# Side-chain substitutions in a nanobody against a Pseudomonas virulence factor

The target was the quorum-sensing-regulated virulence factor of Pseudomonas.

Target sequence: MLRLTVPSIALLLALPFSVQAASLKDFELNKMLKDVAQKSNETLPREINEHILEVAYTVEDNQLIDHLSVQSDYAQSMRDNPKVVYLQMGASVCRNVNYRKLMAQGAIMRYEFTENKSNRPVASVRFVESDCPKEPPAKKK

Starting nanobody, numbered sequentially rather than by an antibody scheme: QVQLVESGGGLVQAGGSLRLSCAASGFTVSSRNMYWYRQAPGKEREWVAAIQHFKDSTEYADSVKGRFTISRDNAKNTVYLQMNSLKPEDTAVYYCYVLDFQEYWGQGTQVTVSA

Backbone model:
Amino acid sequence: MLRLTVPSIALLLALPFSVQAASLKDFELNKMLKDVAQKSNETLPREINEHILEVAYTVEDNQLIDHLSVQSDYAQSMRDNPKVVYLQMGASVCRNVNYRKLMAQGAIMRYEFTENKSNRPVASVRFVESDCPKEPPAKKK
Amino acid sequence: QVQLVESGGGLVQAGGSLRLSCAASGFTVSSRNMYWYRQAPGKEREWVAAIQHFKDSTEYADSVKGRFTISRDNAKNTVYLQMNSLKPEDTAVYYCYVLDFQEYWGQGTQVTVSA
């Protein structure tokens, strides 16, 4: 039915890996996210699949916003299934190591879906690190 | 908390004009796609207009194209719908709408166009 996955973002490999998350100020995080958006935008727009076009990244405070355009037939199935959209996007975000690094530094990963041509709303979801499981199910003992 | 408050509705004769306002709080209108919908008596709510925040592009339902204009004033955090050449079929309650994780609707403003 629905098959949603998050696209890759450019430049994530250049992000500081050190334990600076607690020392980062809101200004420094915002600047880092703007750099990620700028680099990612150099290759946009692009088709994610036959249903979804990735249009642009924007930044608002600590939010990295991926704007996606959806074909009409697929858009309605997303509108009809908002919990499925949230769960599938969340699962994909939480398994992406690069998104996890950003969220660990206080970023919000935000996805805005609109219908192609009309720009009618389709879905709006967002994720923070606390929305993700900390680790896989633990073994006994 | 997100709130949307519409105003500017009223009674107008066919051929007249009205400007609706949607004052937003809890977010900035420059950072969200904003929409107008309407609901005529006995009909389902229908989309009227959209304004995208990052492209500053506008789109309209076919029934209002060329007569209605959506715009925004970022300093006032307000979205407008300028309605010209009004027809009796434009009679409806007009709603401002934003999808920001959740759906947010204003309470609506009544527009009545008399023949």

All structures and binding outcomes described here came from computation, and none was measured experimentally.

## 1. Phe101Tyr

Taken on its own, Phe101Tyr appeared to disfavor binding strongly in the predictions. In the starting design, Phe101 of the binder's CDR3 lay against target Tyr86 and Arg126, while its backbone hydrogen-bonded to target Ser124. The variant could not be placed reliably on the target, so its contacts were unknown. Tyrosine adds only a hydroxyl to the ring, and the longer, more polar tip may have been hard to accommodate. The starting design remained the current lead.

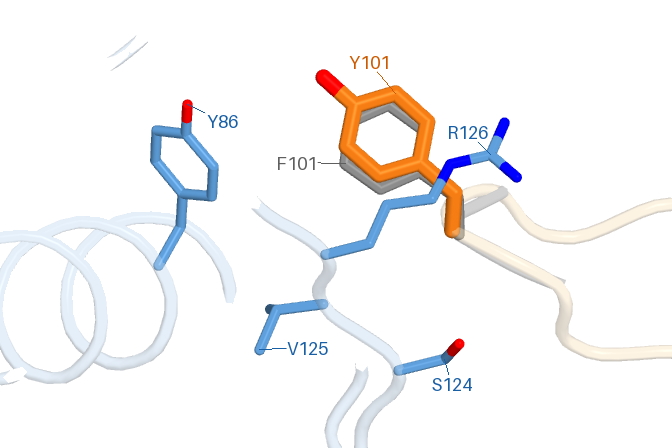
Phe101Tyr near target Tyr86, Ser124, Val125 and Arg126, with the old side chain in gray, the new one in orange and target residues in blue. Only one of the repeated predictions is pictured each time, with dashes for its possible hydrogen bonds; only those that persist from model to model count as bonds in the text.

## 2. Arg32Lys

With Arg32Lys, predicted affinity was severely compromised. Arg32, in CDR1, had formed a salt bridge with target Glu60 and rested against target Arg110, despite their shared positive charge. The lysine variant gave no dependable model of the complex and was dropped. Lysine preserves the charge but lacks the flat guanidinium group, which can stack on another arginine while donating hydrogen bonds. Charge alone was probably not enough here.

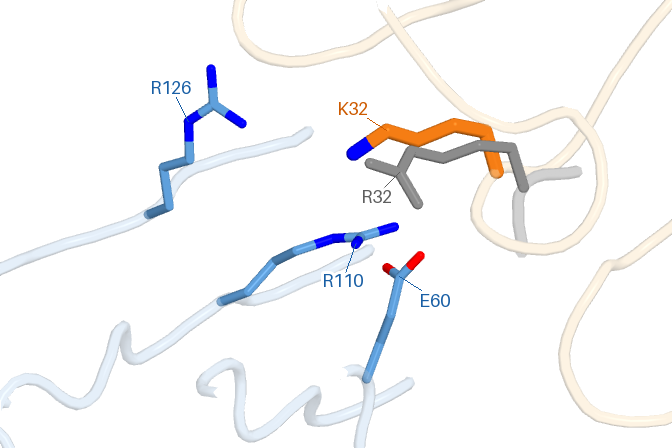
Arg32Lys with target Glu60, Arg110 and Arg126.

## 3. Asn33His

Asn33His probably impaired binding, and by a wide margin according to the calculations. Asn33 of CDR1 had only grazed target Thr114, yet histidine left the binder without a well-defined position on the target. So light a contact did not explain the loss, although the larger ring might have crowded its neighbors or altered the loop. Asparagine was retained.

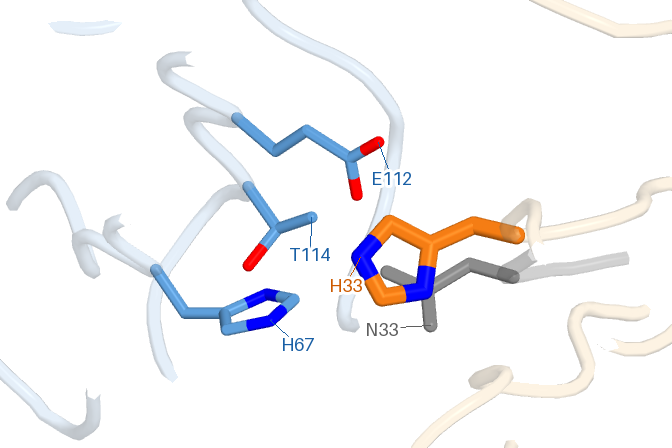
Asn33His with target His67, Glu112 and Thr114.

## 4. Tyr35Lys

Tyr35Lys in the binder was expected to lower affinity for the target sharply. Tyr35, in CDR1, had hydrogen-bonded to the backbone of target Asn119 and pressed against Arg120 and Pro121 in the same target loop. No trustworthy arrangement emerged for the variant, and the current lead stood. A flexible lysine would be a poor substitute for a rigid ring that holds a hydroxyl in place, and it would bring positive charge close to target Arg120.

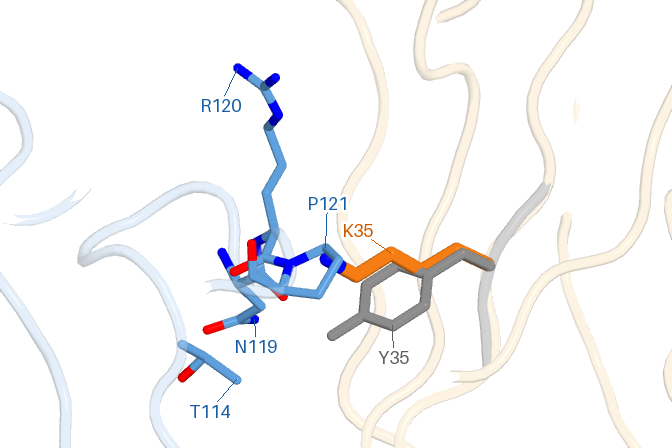
Tyr35Lys, overlaid on the earlier design's pose, with target Thr114, Asn119, Arg120 and Pro121.

## 5. Phe54His

The main point about Phe54His was that it greatly weakened the modelled interaction. Phe54 of CDR2 had covered a patch on the target's strands made up of Val55, Ala56, Thr58 and His67. With histidine, the binding mode became uncertain. An imidazole ring is smaller and more polar than a phenyl ring, so it probably suited this fairly nonpolar surface less well. Phenylalanine stayed.

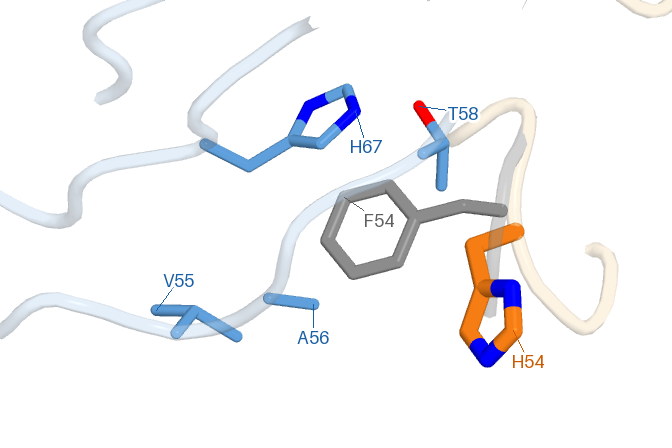
Phe54His, overlaid on the earlier design's pose, with target Val55, Ala56, Thr58 and His67.

## 6. Ser57Ala

Adding Ser57Ala to the binder was predicted to make binding much weaker. Ser57, in CDR2, had made only marginal contact with target Asn119, and the alanine variant yielded no credible complex. The contacts offered little explanation. The serine hydroxyl may have helped to shape CDR2, but that was conjecture. The substitution was not kept.

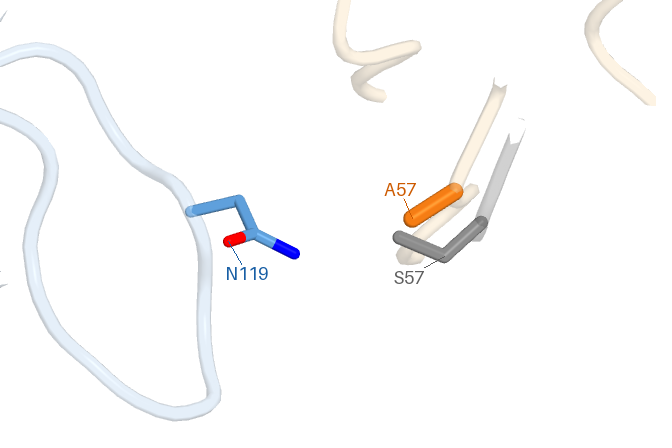
Ser57Ala beside target Asn119.

## 7. Ser31Tyr

By itself, Ser31Tyr appeared highly unfavorable for predicted binding. Ser31 of CDR1 had hydrogen-bonded to target Glu60, whereas the tyrosine variant could not be positioned with any certainty. Both residues carry a hydroxyl, but tyrosine holds it much farther out on a rigid ring, which may have fitted poorly beside the acidic target residue. The starting design was still the current lead.

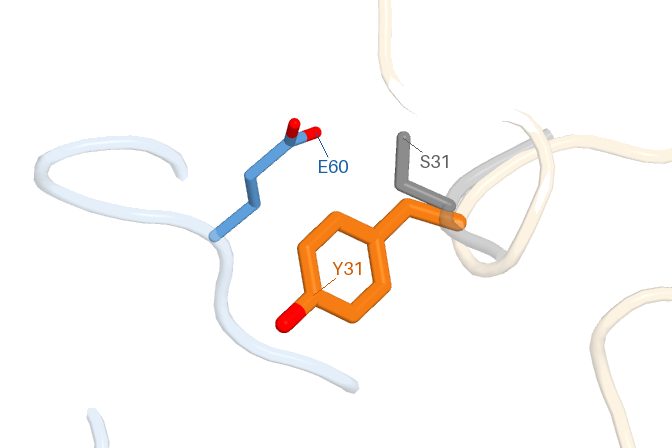
Ser31Tyr, overlaid on the earlier design's pose, with target Glu60.

## 8. Tyr35His

For Tyr35His, computed affinity was badly compromised. Histidine is aromatic and can form hydrogen bonds, so in principle it might have reproduced tyrosine's bond to the target Asn119 backbone and its contact with target Arg120 and Pro121. The variant, however, had no reliable binding geometry and was set aside. The shorter side chain plausibly could not reach the same backbone partner.

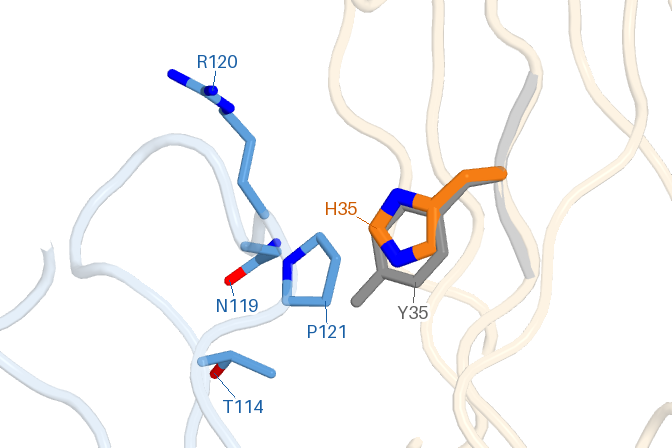
Tyr35His, overlaid on the earlier design's pose, with target Thr114, Asn119, Arg120 and Pro121.

## 9. Glu59Asn

Glu59Asn probably improved binding, as judged from the models. Glu59 of CDR2 had lain along target Lys117, Ser118 and Asn119 without forming a hydrogen bond or salt bridge, despite the nearby lysine. Asn59 kept the contact with Ser118 and Asn119, and added hydrogen bonds to the Lys117 backbone and to Asn119.

An amide can both donate and accept hydrogen bonds, whereas a charged carboxylate can only accept them. The shorter, neutral side chain thus seemed a better match for the polar groups of this target loop. This variant became the current lead.

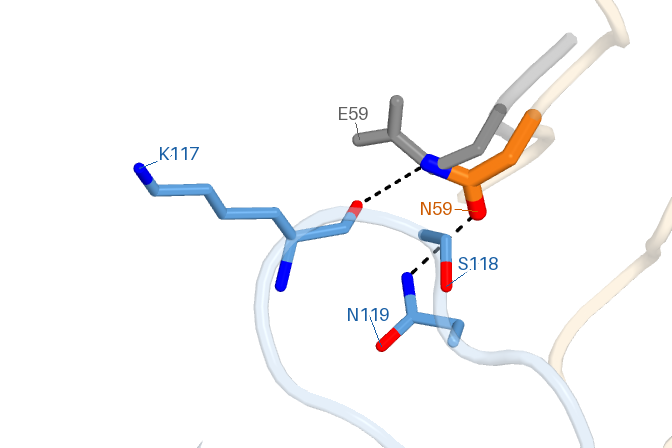
Glu59Asn with target Lys117, Ser118 and Asn119.

## 10. Ser31Arg

Ser31Arg in the binder was expected to raise affinity for the target. Where serine had hydrogen-bonded to target Glu60, arginine lay against that residue and reached on to form a salt bridge with target Asp61. Elsewhere, binder His53 lost its contact with target His67.

The new charge pair apparently outweighed what was given up. Set beside the tyrosine variant, this suggested that position 31 could take a large side chain if it was flexible and complemented the acidic surface. The current lead now carried both Arg31 and Asn59.

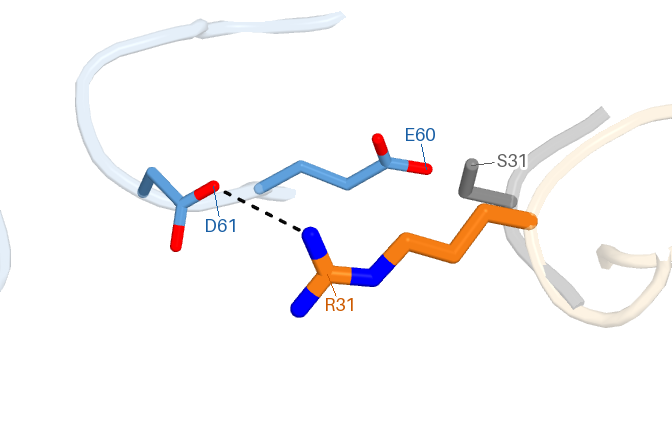
Ser31Arg with target Glu60 and Asp61.

## 11. Phe101Ser

What stood out about Phe101Ser was that it left the predicted strength of the interaction about the same. The binder's backbone hydrogen bond to target Ser124 survived, and a hydrogen bond to target Arg126 replaced the ring's contact with that residue. Binder Asp100 also gained a salt bridge with Arg126, while binder Arg32 came close to the same positive charge.

These gains and losses may have roughly cancelled. An aromatic ring was evidently dispensable here, so the earlier tyrosine result more likely reflected a poor fit than a strict need for phenylalanine. With no clear advantage from serine, the current lead kept Phe101.

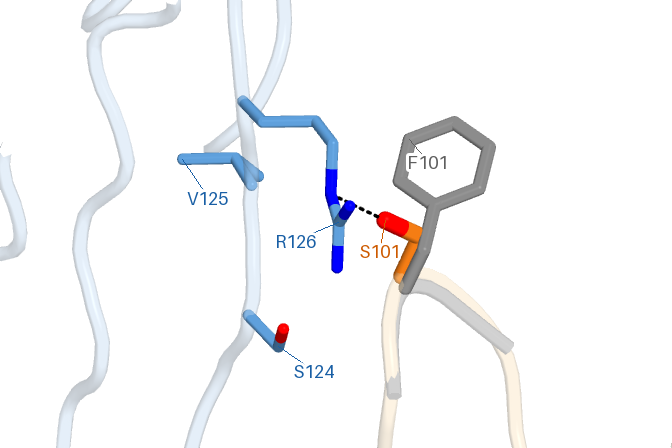
Phe101Ser with target Ser124, Val125 and Arg126.

## 12. Asn59Glu

Introducing Asn59Glu was predicted to make binding far weaker. This substitution restored the original CDR2 residue, now in the presence of Arg31. Glutamate still touched target Ser118 and Asn119, but the hydrogen bonds to the target Lys117 backbone and to Asn119 disappeared. Asparagine had now been favored with either serine or arginine at position 31, which supported the inference that its hydrogen bonds mattered. Asn59 was retained.

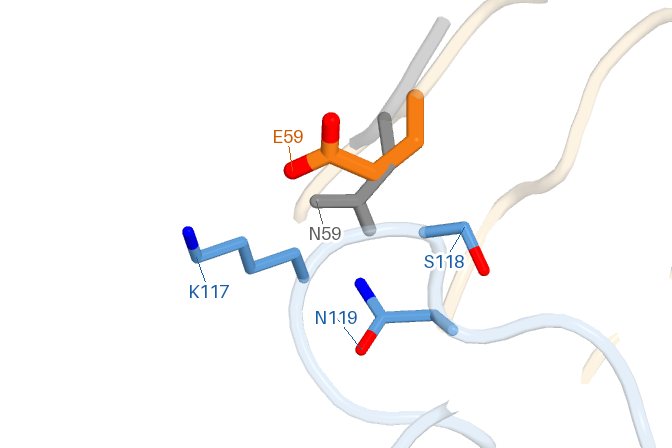
Asn59Glu with target Lys117, Ser118 and Asn119.

## 13. Tyr35Phe

As a single change, Tyr35Phe appeared to disfavor modelled binding heavily. The ring still sat against target Arg120 and Pro121, but the hydrogen bond to the target Asn119 backbone was gone. Binder Gln52 lost its own hydrogen bond to Asn119 as well.

Because the two side chains differ only by a hydroxyl, this comparison was especially informative. The hydroxyl seemed both to anchor the target loop and to support a neighboring interaction, and the ring alone could not compensate. The current lead was unchanged.

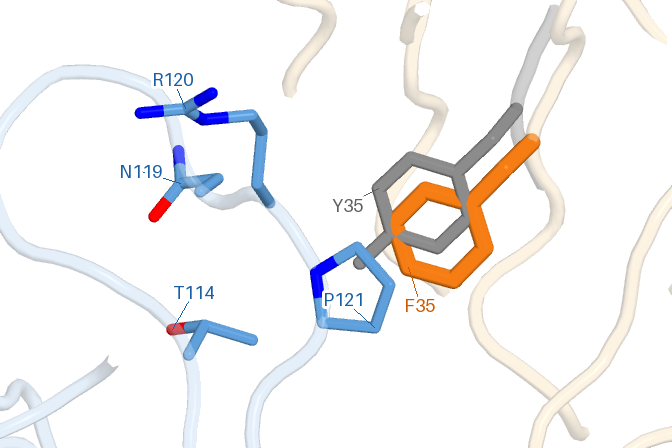
Tyr35Phe with target Thr114, Asn119, Arg120 and Pro121.

## 14. Tyr35Gln

Predicted affinity with Tyr35Gln was greatly compromised. Glutamine offered a hydrogen-bonding group, but it had neither tyrosine's reach toward the target Asn119 backbone nor a ring to lay against target Arg120 and Pro121. The variant's placement remained unresolved, and it was discarded. Together, the lysine, histidine, phenylalanine and glutamine variants suggested that this position needed both the ring and a precisely placed hydroxyl.

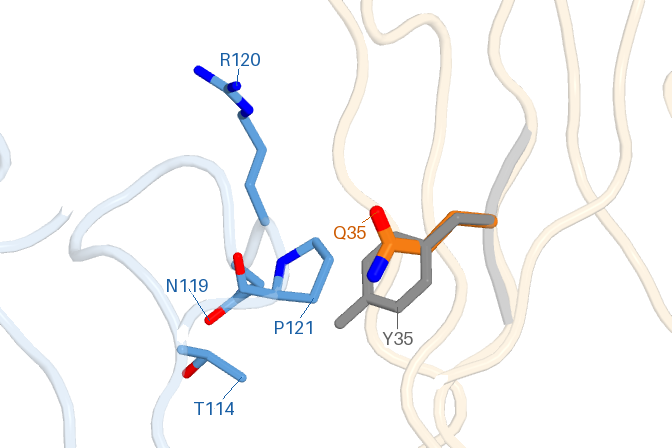
Tyr35Gln, overlaid on the earlier design's pose, with target Thr114, Asn119, Arg120 and Pro121.

## 15. Arg31Gly

Arg31Gly probably impaired binding, according to the prediction. Removing the side chain abolished its salt bridge with target Asp61 and its contact with target Glu60. Other interactions appeared: the glycine backbone hydrogen-bonded to target Arg110, binder Thr28 hydrogen-bonded to target Glu60, and binder His53 again met target His67. These apparently did not make up for the lost charge pair, and the extra flexibility of glycine may also have carried a cost. Arg31 stayed in the current lead.

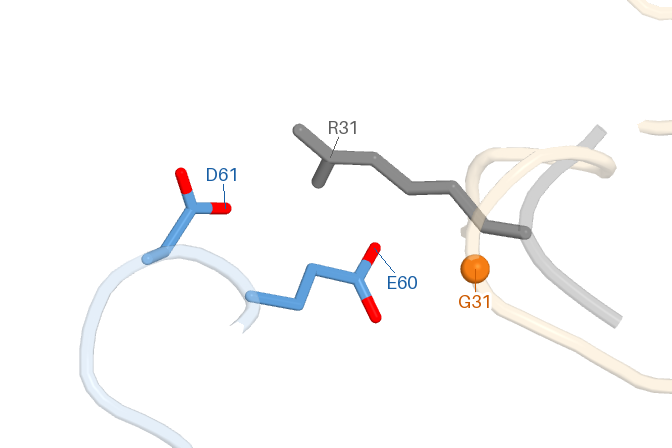
Arg31Gly with target Glu60 and Asp61.

## 16. Tyr97Trp

Tyr97Trp in the binder was expected to reduce affinity substantially. Tyr97 of CDR3 had rested on target Pro121, a common pairing of an aromatic face with a proline ring. No convincing complex was obtained with tryptophan. Its broader ring system may have been too bulky for a site where binder Tyr35 and Leu99 also met that proline. Tyrosine was kept.

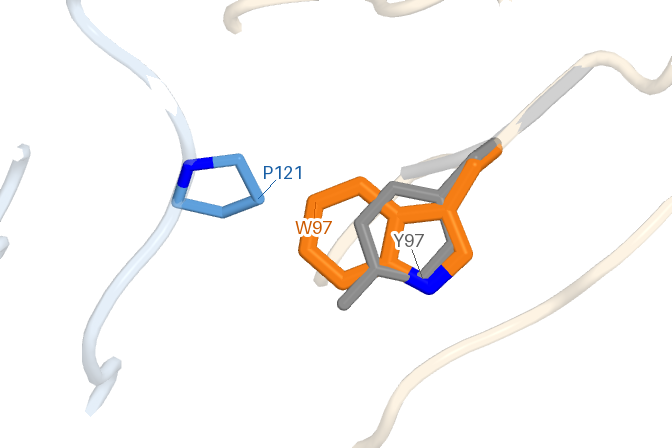
Tyr97Trp, overlaid on the earlier design's pose, with target Pro121.

## The final design

The best design combined Glu59Asn and Ser31Arg. It was predicted to bind far better than the starting nanobody, and its interface was modelled with confidence.

Final sequence: QVQLVESGGGLVQAGGSLRLSCAASGFTVSRRNMYWYRQAPGKEREWVAAIQHFKDSTNYADSVKGRFTISRDNAKNTVYLQMNSLKPEDTAVYYCYVLDFQEYWGQGTQVTVSA

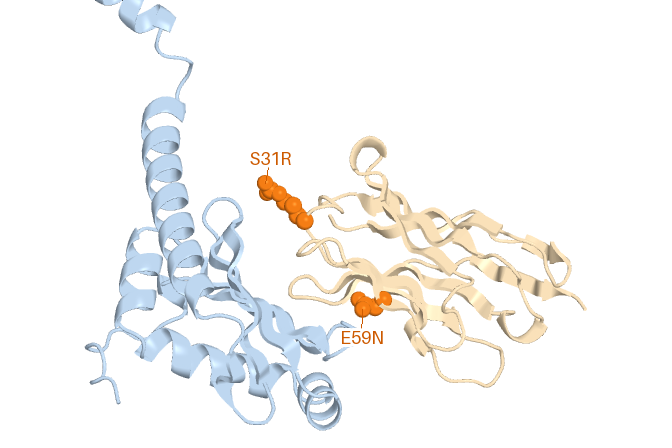
The whole final complex, with the target in pale blue, the binder in pale orange and the side chains that differ from the start as orange spheres.

## What the target wanted from a binder

Along the target loop from Lys117 to Pro121, the predictions favored neutral, well-placed hydrogen-bonding groups, supplied by binder Tyr35, Asn59 and Gln52. Binder Trp47, Tyr97 and Leu99 provided the surrounding surface contact, although Gln52, Trp47 and Leu99 were never varied.

At target Glu60 and Asp61, the models favored arginines at binder positions 32 and 31, respectively. On the patch around target Val55 and His67, they preferred the nonpolar ring of Phe54. Binder position 101 accepted phenylalanine or serine, both of which kept the backbone hydrogen bond to target Ser124.

The predictions argued against every tested replacement of Tyr35, against glutamate at 59, and against tyrosine or glycine at 31. They also disfavored the seemingly conservative Arg32Lys, Phe54His, Tyr97Trp and Phe101Tyr. Even binder Asn33 and Ser57, which scarcely met the target, were better left as they were than changed to histidine and alanine.